The target is a Sel1 repeat family protein from Spirochaetota.

Target sequence: MDKRVILFFLIPMFLFGGDLDDRKNSALKEADKYFQKKNWLKLLETAKNLSSWGEKEALKKVLDQAILLVMAKESEAGAYQLSTLYFKNGDLKNSLYWEKTAERIALKKKKNWKKS

Starting minibinder: SDIDFINDVIKKFVDNQGDDDVIQEAVSGKSTSELRSIRSAAEKYIPEVAKAQGSPDSMDVLFLKFLHRMIQREIRDR

Computed backbone of the complex, before any changes:
Amino acid sequence: MDKRVILFFLIPMFLFGGDLDDRKNSALKEADKYFQKKNWLKLLETAKNLSSWGEKEALKKVLDQAILLVMAKESEAGAYQLSTLYFKNGDLKNSLYWEKTAERIALKKKKNWKKS
Amino acid sequence: SDIDFINDVIKKFVDNQGDDDVIQEAVSGKSTSELRSIRSAAEKYIPEVAKAQGSPDSMDVLFLKFLHRMIQREIRDR
């Protein structure tokens, strides 16, 4: 049977040069661009790359940027992805906090959905 | 088809900069039997996409898991 694979997020960040500092610095520059555009999806994709590279300080900066956007938008999807990323990085307290935050956002939207 | 629905929802979600209301609207527009079918498709597709992309937490896998979460909630709340 023909199976179609969902490939939407397969476009990786282009990292030319091969230097680890160049890769990190390019990612931080792109993160600032995504933050100004209020694009939390691309910010979290950038954070996942930084996490896989072991760039702990850069990761913290980009996560802080993503948190501001997720909270401003009240995004359940954003909170869910934050929880997952903190879990992968071993930060179980923040992972639990963001899981609970996703649930609080969902509850608030359920109340608003019923009013409309 | 269920796969076509999932692909359409992810496209709209990304096109609207990750707006949860896009997913909720799409899910709310389906019957409970359609939602059960889409949920089963997502359950099957999650491990297949994870294997194809080499990651259990790629952005596509996370979207599928989040969609599954929203569908389960909708069915439970009906």

Every structure here, and every gain, loss or tie, is a computational estimate rather than a measurement.

Round 1 is M59Q, in the binder's fourth helix, where Met59 rests against the target's Phe9, Glu45, Lys48 and Gln81. With M59Q, the binder is predicted to bind more avidly. Gln59 still touches Phe9 and hydrogen-bonds to target Gln81 and the backbone of target Leu41, while binder Gly18 gains a backbone hydrogen bond to target Trp40. An amide probably satisfies polar groups that methionine can only lean on. The edit stays.

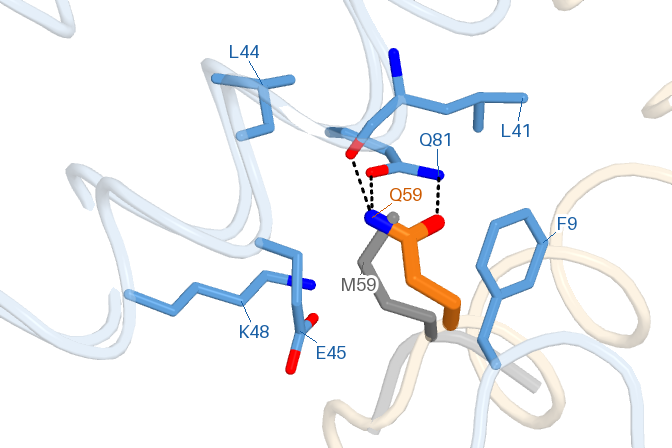
M59Q, with the old side chain gray, the new one orange, and target residues including Phe9, Leu41 and Gln81 blue. These views use one predicted model apiece and draw its polar contacts as dashes; some don't hold up in repeat predictions, and the text doesn't count them.

Round 2 tries V14A+Q17E+Q59M. Binder Val14, in the first helix, touches target Phe8, the loop residue Gln17 makes a backbone hydrogen bond to target Trp40, and Gln59 holds its new bonds. In a word, the prediction is worse, and by a lot. Glu17 keeps the backbone bond, but Ala14 hardly reaches the target and Met59 gives up both hydrogen bonds. Undoing round 1 likely contributes, though the edits can't be separated.

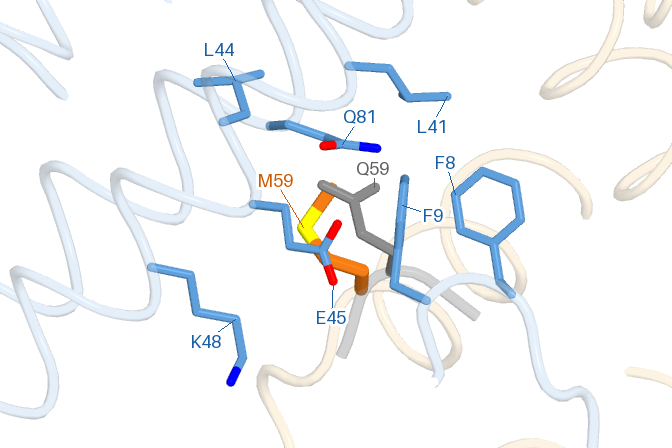
Q59M among target Phe8, Leu41, Glu45, Lys48 and Gln81.

Round 3, F13H, changes a first-helix ring nestled against target Trp40, Leu41 and Ala77. The variant's predicted affinity decreases. Of those three, His13 reaches only Trp40, suggesting that this greasy patch prefers a larger, less polar ring.

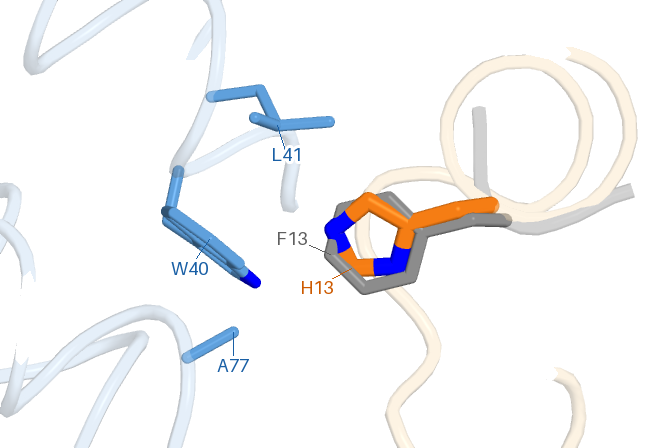
F13H beside target Trp40, Leu41 and Ala77.

Round 4, R73Y, replaces a fourth-helix arginine that forms a salt bridge with target Glu76. The modelled complex seems much more loosely bound. Tyr73 hydrogen-bonds to Glu76 and touches target Ala106, but a neutral side chain is apparently a poor substitute for the charge pair.

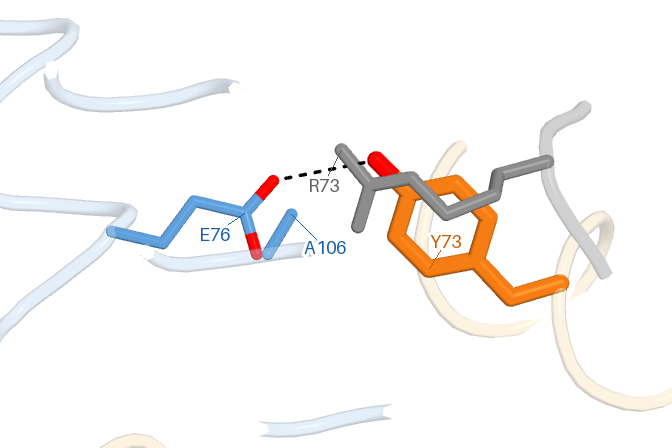
R73Y with target Glu76 and Ala106.

Round 5 is I10V, at a first-helix position touching target Ile6 and Phe8. The binder is expected to bind much as before. Val10 keeps Phe8 and lets go of Ile6, a contact that may matter little. Ties aren't carried forward, so Ile10 remains.

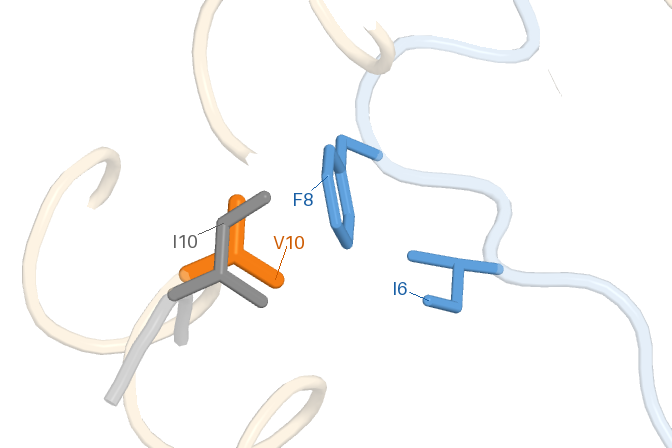
I10V near target Ile6 and Phe8.

Round 6, F66L, swaps out a fourth-helix ring lying against target Glu76, Ala77 and Tyr80. My summary of the prediction would be much worse. Leu66 retains the first two contacts but misses Tyr80, so the reach of an aromatic ring probably matters here.

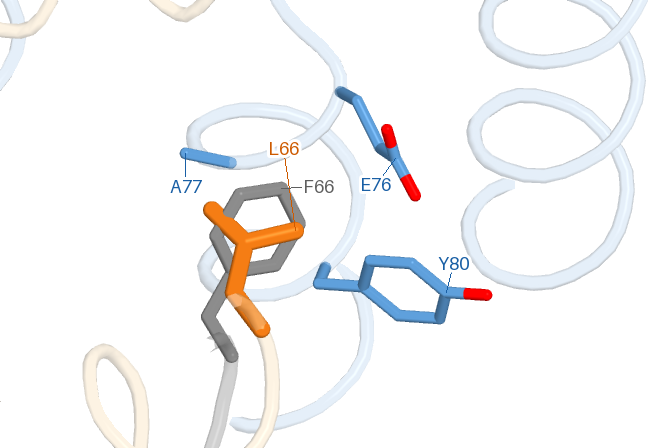
F66L against target Glu76, Ala77 and Tyr80.

Round 7, E25K, reverses a second-helix charge that has no lasting contact with the target. Computed affinity is maintained. Lys25 finds no partner either, which likely explains the indifference.

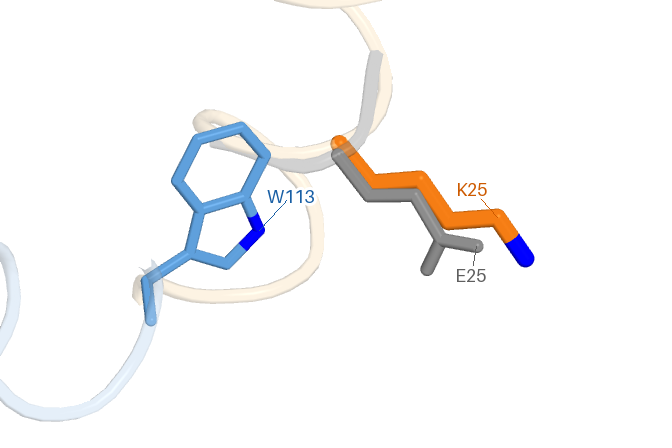
E25K, shown with target Trp113.

Round 8, Q17F, revisits the loop residue with the backbone bond to target Trp40. The modelled complex seems just as tightly bound. Phe17 preserves that bond, which needs no particular side chain, and adds a contact with target Asn39 to no evident benefit.

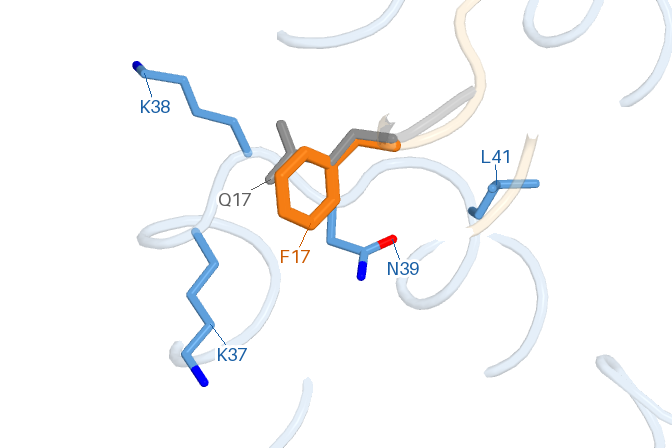
Q17F near target Lys37, Lys38, Asn39 and Leu41.

Round 9 combines N16G+Q17A+K65Q. Binder Asn16, ending the first helix, grazes target Lys73, Gln17 bonds to target Trp40, and Lys65, in the fourth helix, leans on target Tyr80. With these edits, the binder is predicted to bind more avidly. Gly16 and Ala17 both form backbone hydrogen bonds to Lys73, Ala17 touches target Asn39, and Gln65 leaves the interface. Binder Arg69 now hydrogen-bonds to Tyr80, while binder Asp20 bonds to target Ser75 and escapes the like charge of target Glu76. Smaller residues may let the loop settle better, but no single edit can claim the credit. All three join M59Q in the best design so far.

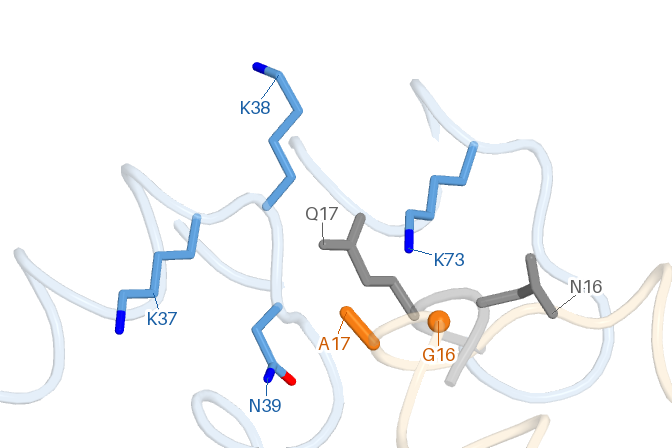
N16G+Q17A with target Lys37, Lys38, Asn39 and Lys73.

Round 10 repeats I10V, with binder Ile10 now touching target Leu7 and Phe9. If I had to sum up the prediction in a word, it'd be neutral. Val10 only brushes target Phe8, again suggesting that this packing contributes little. Ile10 stays.

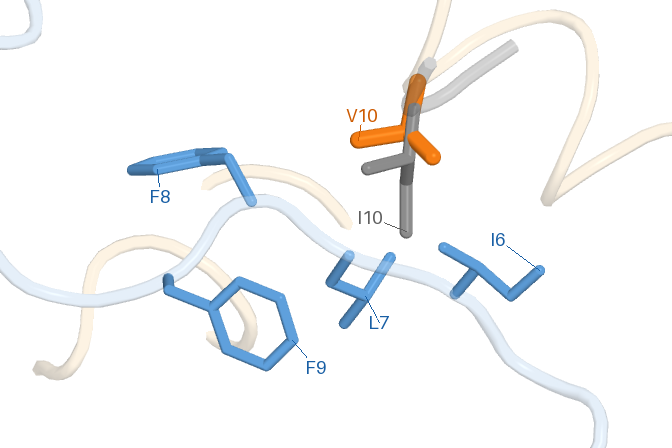
I10V alongside target Ile6, Leu7, Phe8 and Phe9.

Round 11 is F63I, in the fourth helix, where Phe63 contacts target Phe9. The variant's predicted affinity increases. Ile63 sits against target Leu41 instead, and binder Gly16 loses its bond to target Lys73. A compact, branched hydrophobe may simply fit this spot better. The edit is carried forward.

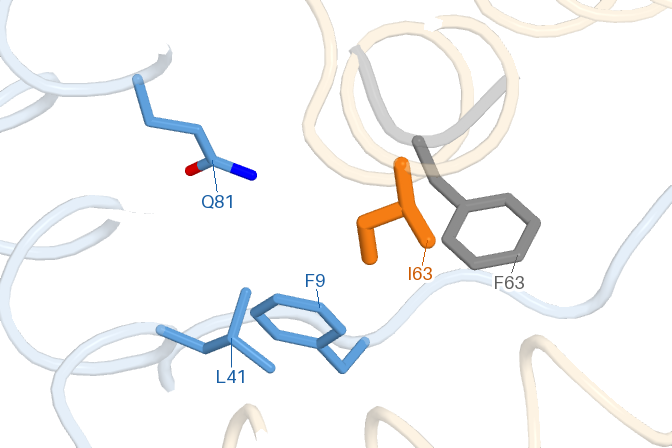
F63I among target Phe9, Leu41 and Gln81.

Round 12 tries G18L+D20I+F66Y. The binder's loop Gly18 bonds to target Trp40, and its Phe66 covers target Glu76, Ala77 and Tyr80. Its Asp20, in the second helix, hydrogen-bonds to target Ser75 and the backbone of Glu76 and Ala77, and pairs with target Lys109. The binder is expected to bind far less avidly. No reliable pose emerges, so there are no new contacts to read. One suspect is the loss of Asp20, which appears to cap a target helix as isoleucine cannot.

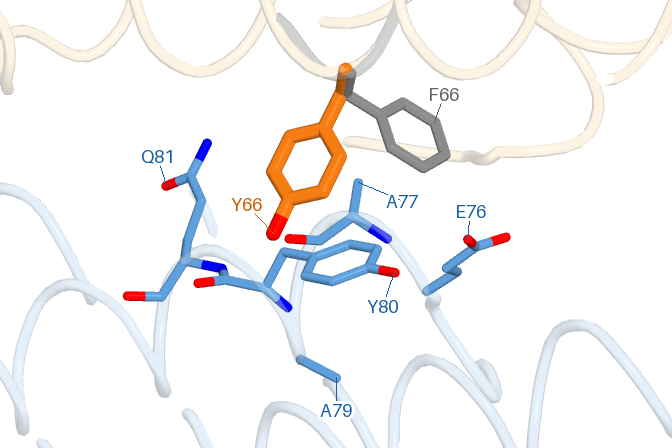
F66Y laid onto the earlier design's pose, near target Glu76, Ala77 and Tyr80.

Round 13 is I63K+F66Y+D77S, all in the fourth helix. Ile63 touches target Leu41, Phe66 sits as before, and Asp77 has no steady partner. The computed verdict is much worse. Lys63 gains a salt bridge to target Glu45, Tyr66 adds a hydrogen bond to target Glu76, and Ser77 stays unengaged. However, binder Gln59 loses its hold on target Phe9 and the Leu41 backbone. A charge beside that hydrophobic patch may be disruptive, though none of these edits is tested alone.

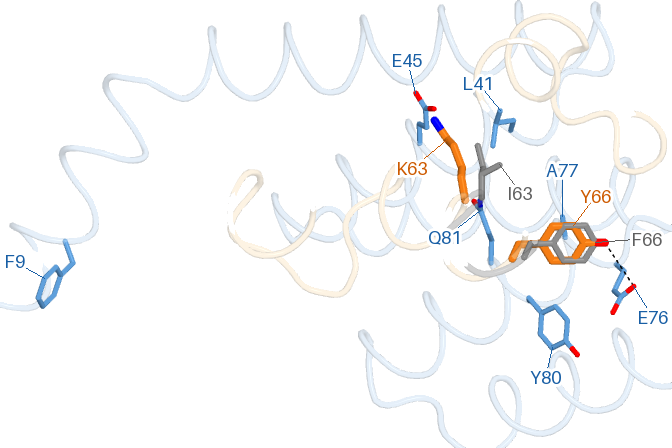
I63K+F66Y with target Leu41, Glu45, Glu76 and Tyr80.

Round 14, A52L, enlarges a third-helix residue that just skims target Val5. Predicted affinity holds steady. Leu52 makes no lasting contact, so the added bulk probably goes unused, and Ala52 stays.

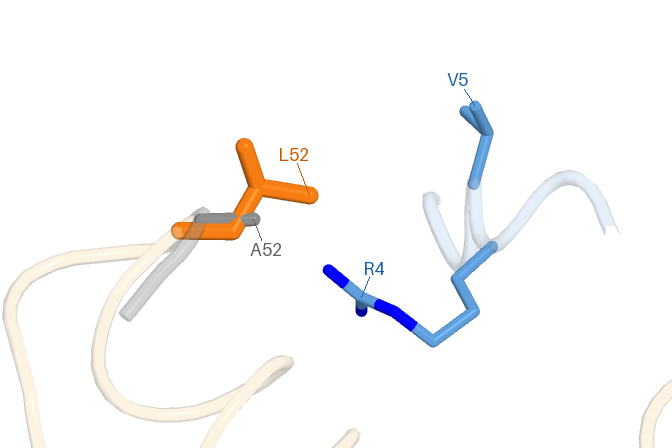
A52L near target Arg4 and Val5.

Round 15 is V14R, with binder Val14 now resting on target Phe9 and Leu41. The modelled complex seems about as tightly bound. Arg14 trades that packing for a salt bridge with target Glu45, but sits near the like charge of target Lys42. The effects plausibly cancel, and Val14 remains.

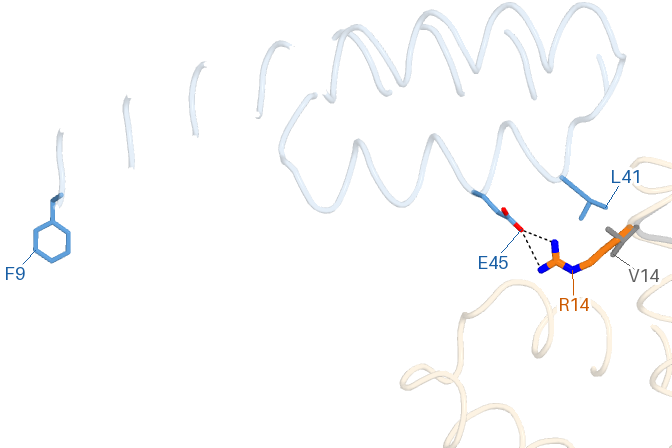
V14R beside target Phe9, Leu41 and Glu45.

Round 16 combines D4T+G18V+A52P. Binder Asp4, in the first helix, has no steady partner, Gly18 bonds to target Trp40, and Ala52 skims target Val5. With these edits, the binder is predicted to bind far less avidly. Val18 keeps the bond and presses against target Trp40 and Leu41, while Thr4 and Pro52 make no stable contact. The pose shifts, and binder Phe13 loses target Leu41 and Ala77. Crowding in the loop could be responsible, as could a proline straining the third helix.

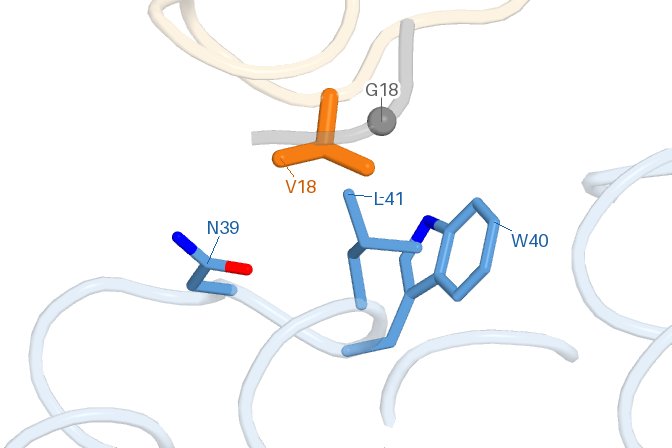
G18V next to target Asn39, Trp40 and Leu41.

The best design overall comes from round 11 and carries N16G+Q17A+M59Q+F63I+K65Q. It is predicted to be far better than the starting design, with a confidently modelled interface.

Final sequence: SDIDFINDVIKKFVDGAGDDDVIQEAVSGKSTSELRSIRSAAEKYIPEVAKAQGSPDSQDVLILQFLHRMIQREIRDR

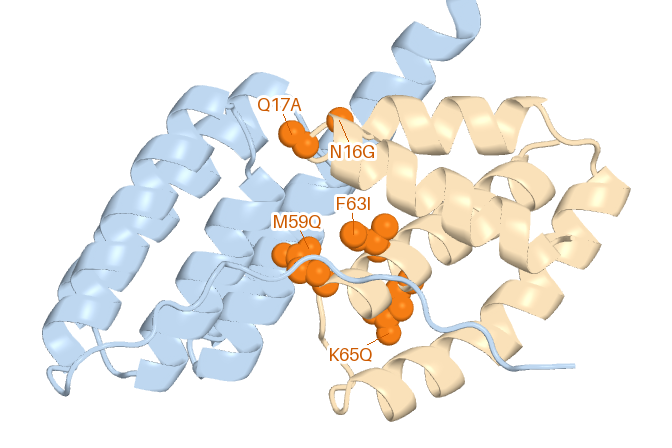
The whole final complex, with the target pale blue, the binder pale orange, and side chains that differ from the start as orange spheres.

Against this target, the predictions favor a hydrophobic center supported by well-placed polar groups. On the binder, that means phenylalanine at 13 for target Trp40, Leu41 and Ala77, phenylalanine at 66 to reach target Tyr80, and a compact isoleucine at 63 for Leu41. Glutamine at 59 supplies hydrogen bonds to target Gln81 and the Leu41 backbone, and arginine at 73 answers the charge of target Glu76. Aspartate at 20 and small residues at 16 to 18 also look favorable, though that evidence comes from combined edits, and position 17 tolerates phenylalanine.

The predictions argue against histidine at 13, leucine at 66 and tyrosine at 73. More tentatively, they warn against bulk at 18, charge at 63, tyrosine at 66 and proline in the third helix. Binder positions 10, 14 and 25 accept the single edits tried without gaining from them, and a new salt bridge or hydrogen bond seems to offer little when it comes at the cost of existing contacts.